# Fitting a minibinder to a papain fold toxin

A tryptophan sits in a loop of this target's site, among other aromatic rings and several aspartates. The target is papain fold toxin 1, a glutamine deamidase from an actinomycete polymorphic toxin system, and the binder has 67 residues and two helices.

Target sequence: MPHVLGIAVSDDLLAAWSRWFAPPVQPFRVGGLSEELASALPPGHRSVASAEVRDTFHMYGGEWIWLDEPSYYRVDPRARRVLLDDRASFGRRRDLPDGIPASGARFPWWPSLLGRVGNGPVRAYVESGVAASRHREVPPAVWVPAAPVLPEAARLAGTFAAGSGPNCFGTVMAAAGVPGAESVWMFQDPFERWIAARTVPVAGPGRDAEPGVVLVWRDATGLAAHAAVTLGGGFALNKPSQSWSSPRLVWTVRETITAGRHPGFRLSRHLITGARTSRP

Starting binder: MKRKMNKADKADAKYLTFQLEKLESLLQMMSSPEGSKNFSEEEKEQIRKNYQKFKQALKKFLKQFPR

Predicted starting complex, target first:
Amino acid sequence: MPHVLGIAVSDDLLAAWSRWFAPPVQPFRVGGLSEELASALPPGHRSVASAEVRDTFHMYGGEWIWLDEPSYYRVDPRARRVLLDDRASFGRRRDLPDGIPASGARFPWWPSLLGRVGNGPVRAYVESGVAASRHREVPPAVWVPAAPVLPEAARLAGTFAAGSGPNCFGTVMAAAGVPGAESVWMFQDPFERWIAARTVPVAGPGRDAEPGVVLVWRDATGLAAHAAVTLGGGFALNKPSQSWSSPRLVWTVRETITAGRHPGFRLSRHLITGARTSRP
Amino acid sequence: MKRKMNKADKADAKYLTFQLEKLESLLQMMSSPEGSKNFSEEEKEQIRKNYQKFKQALKKFLKQFPR
């Protein structure tokens, strides 16, 4: 069974990711084309972008054309360079995959390419710049004391979500037992209400070795930007992004804090105040 | 007197702008007839509120700096 980021993944998941990263009809931003090149484009396909497609291809403003592979390769080579260069700013690999003869060109990932070379490019992309999960390094001596505070953490650690959307805030809340939180894009307001209701602030790192310290990064304006939660033993549970390929992973607390750095971000700490009691 | 943006301020502005752009994309999606069906009314309300929150945050952040 293949591993991605230290997590066992099924062939079905890898196939689903391949379809997600390399759909047969893809959007290309046309605003960088000269009038001459834009007027020479083939007819575009009709399509409607899901939130996942918009996020994956960074469809944030501008004008777009939808092309399948044959239509893309009928585009003037000068125009194809512009279309592909637009994608480079969003982390997609532009280099030729291993085992494909060099033509001197960079190209988008099409289903035909991944069918020919397999899922190696997808796995490499998912792993690029991300440390593997340490969830298998976490002993029962850490998991057992964590369970009363974080009843779902052991189940969530070392897993991928069912799709894009589920994020860092939802992962922390789900680990702490909030029903349904693991499967939604959890926004700032409900997360902050949960923090206010279920935690108390703590100063400094002195309790980071305890389970249930919620690490909250706030941006330069004070809005929550990211969150993780300590498991105990110097480990933390984290989902780095809302991407389908971003897992609920375990790093050390030190790794987690380092990964969350951004110039204007400030880290605050919030200790979960124990198990729920529903008795009036 | 407002201070000039340093590299960190530019990175923070870029982050806030990107978050706002993602929310604008979600607003566009949930407003279309086809896309609207993919969102509950609660999700739509949360997206609208979050959009306004980041819009206000970016505006306030940029007011600290000269044009």

All structures and binding changes here are computed, not measured. Each variant makes its swaps in the reference, the best binder so far. Swapped residues belong to the binder, and their contact partners to the target.

## 1. What does arginine in place of Ala11 do?

Prediction: Computed binding goes down sharply. Alanine rests against the target's Pro263 from the first helix. Arginine keeps that contact and adds a backbone hydrogen bond, but binder Phe61 loses Ala220. The new bond may not repay the disturbance.

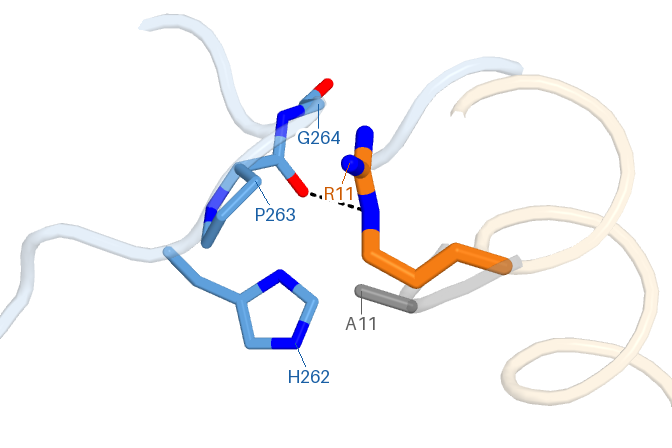
Arginine (orange) in place of Ala11 (gray), with target His262, Pro263 and Gly264 (blue). Here and below, any dashes link polar atoms that lie close in one sampled model; some don't hold up in repeat predictions, and the text doesn't count them.

## 2. How do arginine in place of Gln46 and tyrosine in place of Lys53 fare?

Prediction: The variant ranks far worse, with no reliable pose. In the reference's second helix, Gln46 lies against target Phe187 and Pro190, and Lys53 forms a salt bridge with Asp189. Tyrosine cannot supply that charge, though either swap could be responsible.

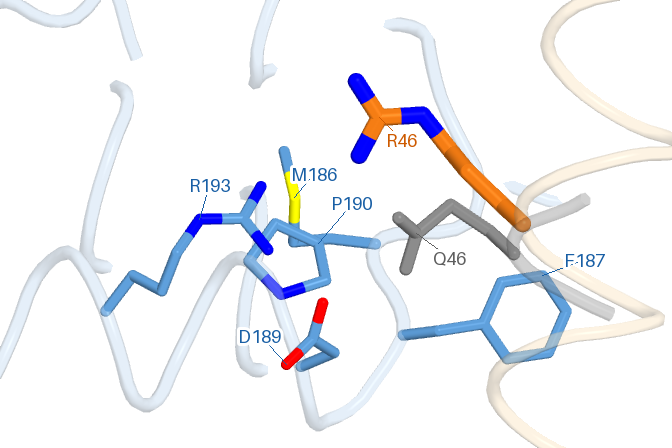
Arginine in place of Gln46, with target Phe187, Asp189, Pro190 and Arg193.

## 3. What about leucine in place of Glu21 and tyrosine in place of Phe61?

Prediction: A weaker binder is expected. Leucine leans on target Tyr60, which glutamate only grazes, while tyrosine keeps Ala220 but gives up Thr221. Binder Lys22 also loses Trp185. New contacts from binder Leu23 to Phe187 and Lys49 to Asp189 apparently fail to compensate.

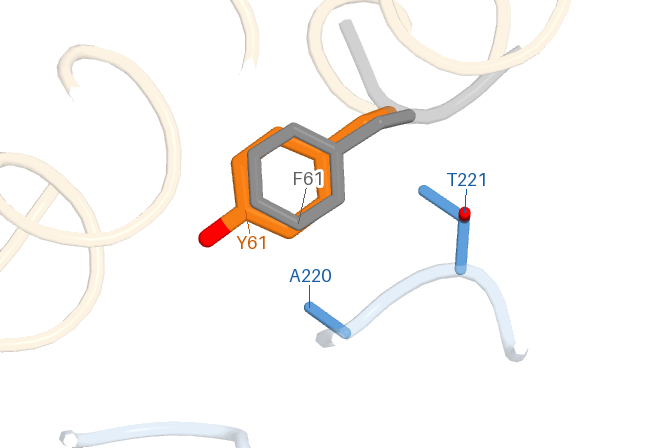
Tyrosine in place of Phe61, with target Ala220 and Thr221.

## 4. What happens with glutamate in place of Asp12?

Prediction: Predicted affinity falls steeply, and the binder's position becomes uncertain. Asp12 touches target Ala220 and hydrogen-bonds to His262 and the Gly264 backbone. Glutamate has the same charge, so its extra length probably spoils the geometry.

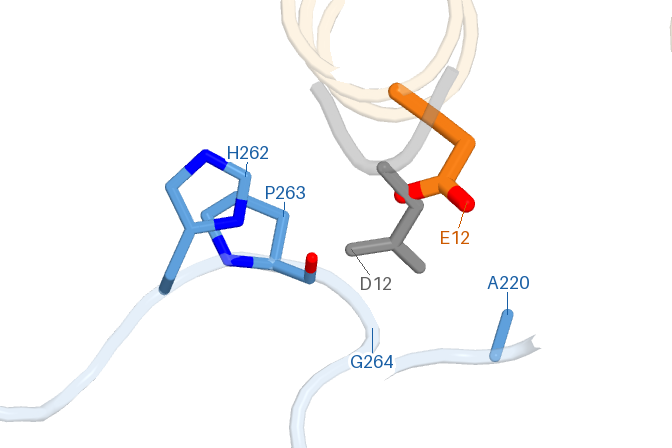
Glutamate in place of Asp12, with target Ala220, His262 and Gly264.

## 5. How does leucine in place of Phe54 compare?

Prediction: By the model, it is much less likely to bind, and no convincing complex emerges. Phe54 sits against target Gln188 and Leu223. Leucine is also hydrophobic, but may be too small to replace the flat ring.

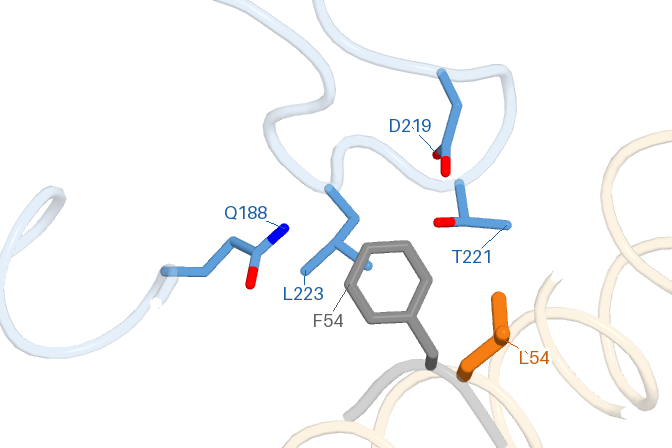
Leucine in place of Phe54, with target Gln188 and Leu223.

## 6. What follows from tyrosine in place of Met29 and methionine in place of Asn50?

Prediction: The ranking is far worse. Met29 ordinarily meets target Ala49 and Ser50, while Asn50 touches Phe187 and hydrogen-bonds to Gln188. Both replacements are larger and could crowd the interface, but there is no dependable pose to show it.

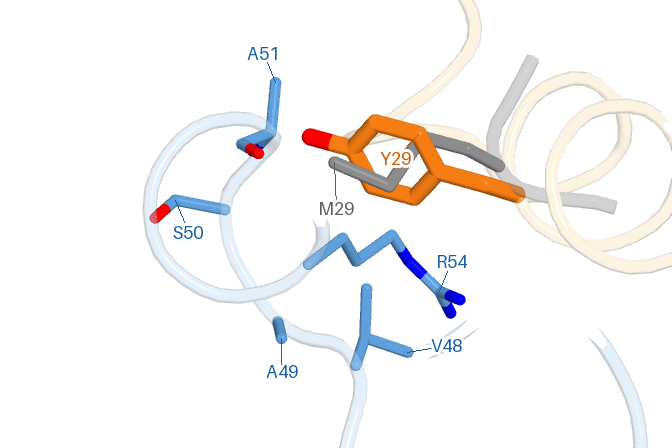
Tyrosine in place of Met29, with target Ala49, Ser50 and Arg54.

## 7. What do lysine in place of Leu16 and threonine in place of Lys22 bring?

Prediction: A much weaker binder is expected, with no settled pose. Leu16 covers target Thr221. Lys22 lies along Tyr60 and Trp185, pairs with Asp55 and hydrogen-bonds to Gln242. Threonine lacks that reach and charge, while the new lysine puts charge at a hydrophobic contact; either could hurt.

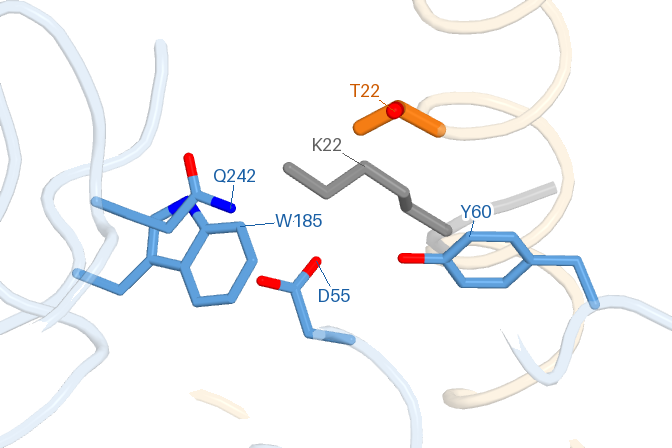
Threonine in place of Lys22, laid onto the earlier pose, with target Asp55, Tyr60, Trp185 and Gln242.

## 8. What does serine in place of Asn50 change?

Prediction: Computed binding goes up, and this variant becomes the reference. Serine keeps the contact with target Phe187 but drops asparagine's hydrogen bond to Gln188. That bond seems dispensable, and a smaller side chain may let the second helix sit more comfortably.

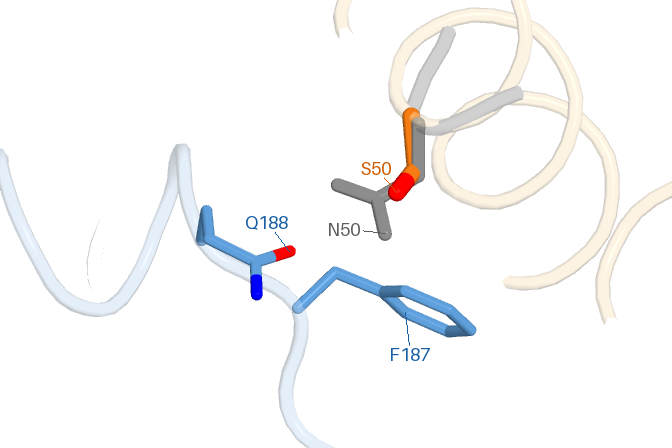
Serine in place of Asn50, with target Phe187 and Gln188.

## 9. How does phenylalanine in place of Tyr15 fare?

Prediction: It ranks far worse and cannot be placed with confidence. Tyr15 rests against target Asp219 and Phe265. Only the hydroxyl is removed, suggesting that this polar tip matters, although the reference shows no hydrogen bond to explain why.

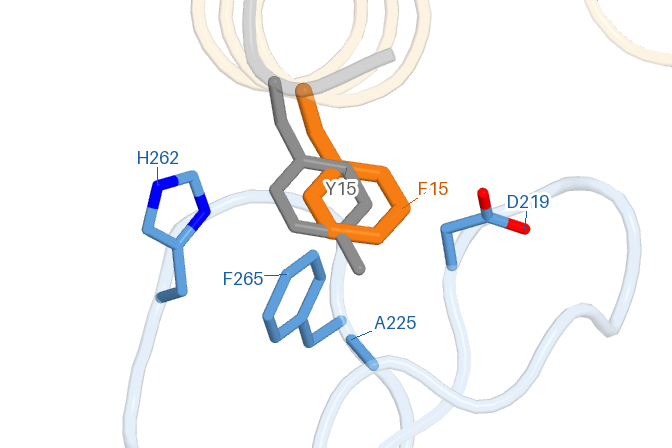
Phenylalanine in place of Tyr15, with target Asp219, His262 and Phe265.

## 10. What about histidine in place of Ala8 and arginine in place of Leu16?

Prediction: Predicted affinity falls a long way, and the pose is unresolved. Ala8 only brushes target Pro263, while Leu16 lies on Thr221. A positive charge at position 16 again accompanies a loss, but it is never tested alone.

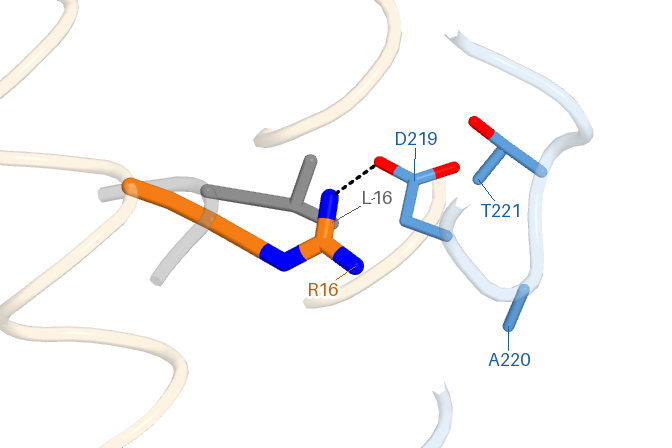
Arginine in place of Leu16, with target Asp219, Ala220 and Thr221.

## 11. What does leucine in place of Glu21 do alone?

Prediction: The model finds binding much less likely. Leucine again presses on target Tyr60, and binder Ala8, Asp12 and Met29 gain contacts, but Lys22 loses its hydrogen bond to Gln242. Both variants with this leucine cost Lys22 a contact, so it may unsettle its neighbor.

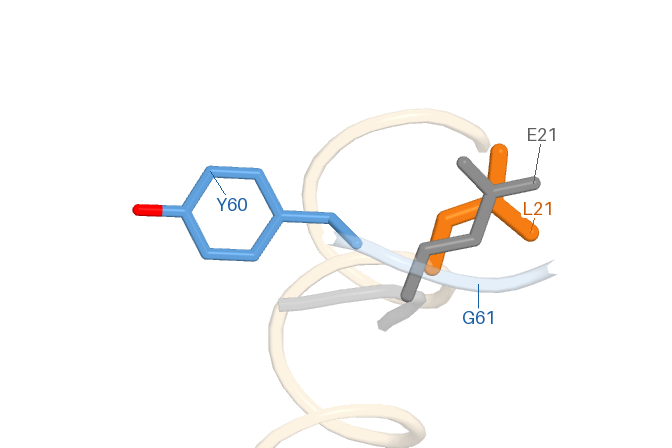
Leucine in place of Glu21, with target Tyr60 and Gly61.

## 12. How do valine in place of Lys22 and glutamine in place of Ser50 compare?

Prediction: Computed binding drops heavily, leaving no trustworthy pose. Valine cannot reproduce lysine's hydrogen bond to target Gln242 and may fall short of Tyr60 and Trp185. Glutamine adds bulk beside Phe187. Their effects cannot be separated.

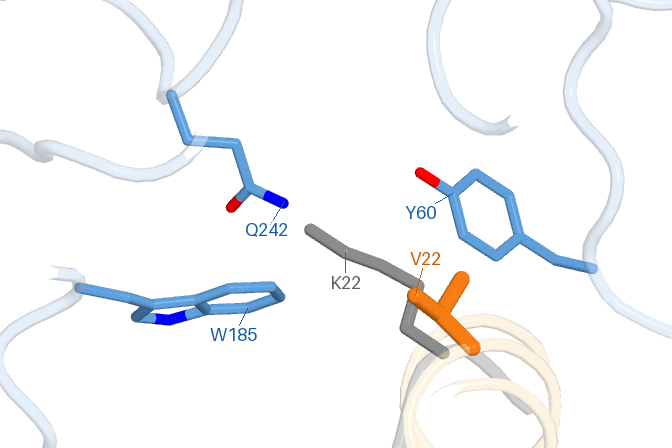
Valine in place of Lys22, laid onto the earlier pose, with target Tyr60, Trp185 and Gln242.

## 13. What happens with serine in place of Ala11?

Prediction: The variant ranks far worse. Serine trades alanine's contact with target Pro263 for a hydrogen bond to His262, and the binder shifts. Considering arginine's result too, this spot seems to prefer a small nonpolar group.

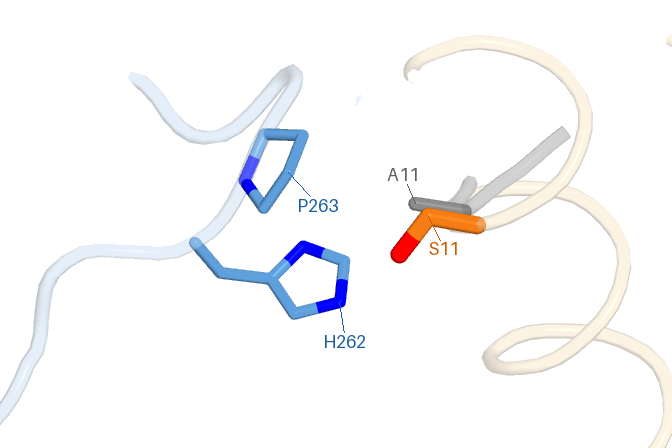
Serine in place of Ala11, with target His262 and Pro263.

## 14. What follows from leucine in place of Lys22 and glutamate in place of Phe54?

Prediction: Expected binding is far weaker, and the binder finds no clear position. Leucine has no amine to offer target Gln242, and glutamate puts a charge where a ring meets Gln188 and Leu223. Either could account for the loss.

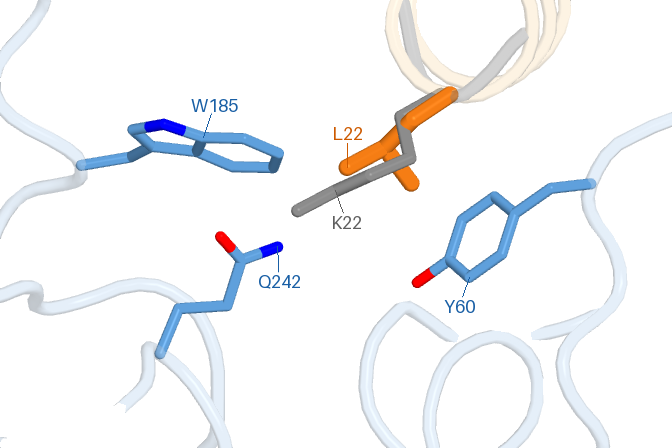
Leucine in place of Lys22, laid onto the earlier pose, with target Tyr60, Trp185 and Gln242.

## 15. What do glutamate in place of Met29 and glutamine in place of Glu43 bring?

Prediction: Predicted affinity rises, and both swaps enter the reference. Methionine touches target Arg54 in the previous reference; glutamate instead meets target Ser50 and Ala51, hydrogen-bonding to the latter's backbone. Binder Ala8 also gains Pro263, and Asp12 a hydrogen bond to His262. Position 43 has no steady contact before or after, but neither swap is isolated.

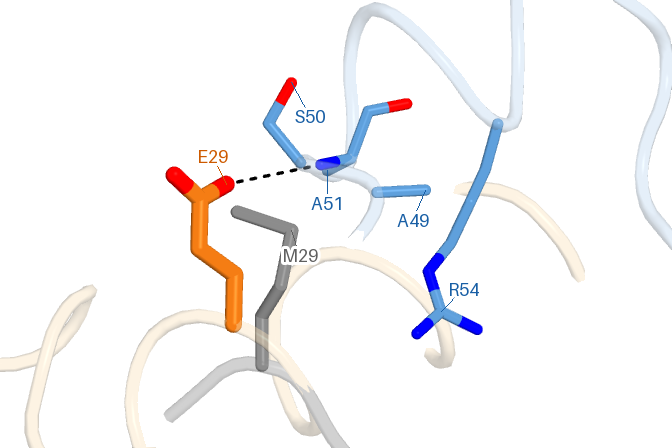
Glutamate in place of Met29, with target Ser50, Ala51 and Arg54.

## 16. How do phenylalanine in place of Glu21 and tryptophan in place of Phe54 fare?

Prediction: This variant is less likely to bind, by the model. Phenylalanine touches target Tyr60, as glutamate now does. Tryptophan keeps Gln188 and Leu223 and adds Asp219, but binder Phe61 loses Thr221. The larger ring may nudge the helix, though position 21 could also be responsible.

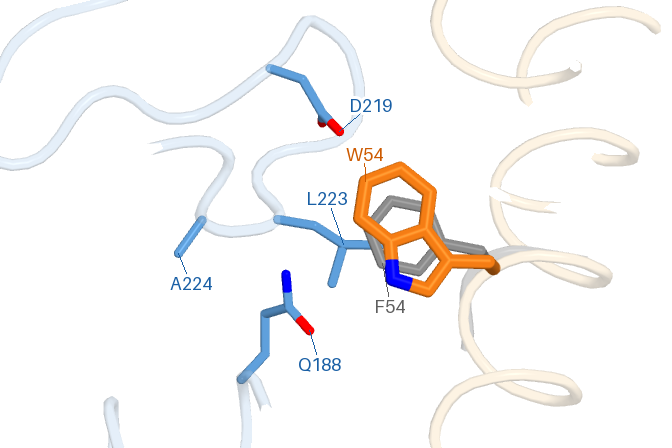
Tryptophan in place of Phe54, with target Gln188, Asp219 and Leu223.

## What does this target want from a binder?

Variant 15 is the best overall, ranking far better than the start with a confidently modelled interface. It carries serine in place of Asn50, glutamate in place of Met29 and glutamine in place of Glu43.

Final binder: MKRKMNKADKADAKYLTFQLEKLESLLQEMSSPEGSKNFSEEQKEQIRKSYQKFKQALKKFLKQFPR

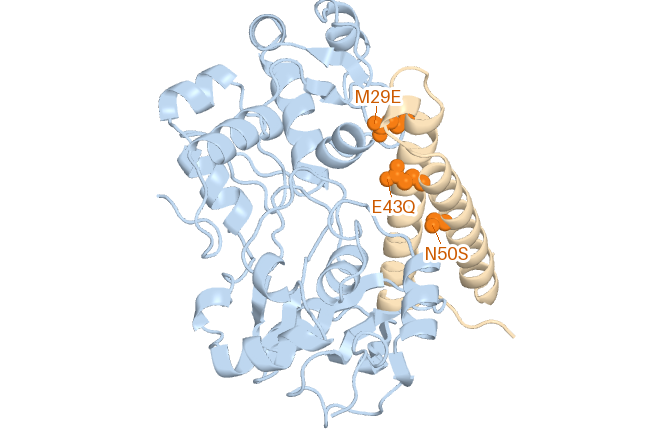
The final complex, with the target pale blue, the binder pale orange and changed side chains as orange spheres.

On the binder's first helix, the predictions favor alanine at 11, a short acid at 12 for target His262, and tyrosine at 15 against Asp219 and Phe265. Leu16 on Thr221, Glu21 on Tyr60 and Leu26 on Trp185 and Phe187 extend the interface, and Glu29 reaches the Ala51 backbone. Lys22 seems worth keeping, although it is only swapped in pairs and is not among the final contacts.

On the second helix, they favor small serine at 50 and phenylalanine at 54 against target Gln188 and Leu223. Binder Gln46 and Ile47 meet Phe187, Lys53 pairs with Asp189, and Phe61 covers Ala220 and Thr221.

The predictions discourage polar groups at 11, hydrophobic ones at 21, and even conservative swaps at 12, 15 and 54. An added contact is a poor guide when existing ones are lost along with it.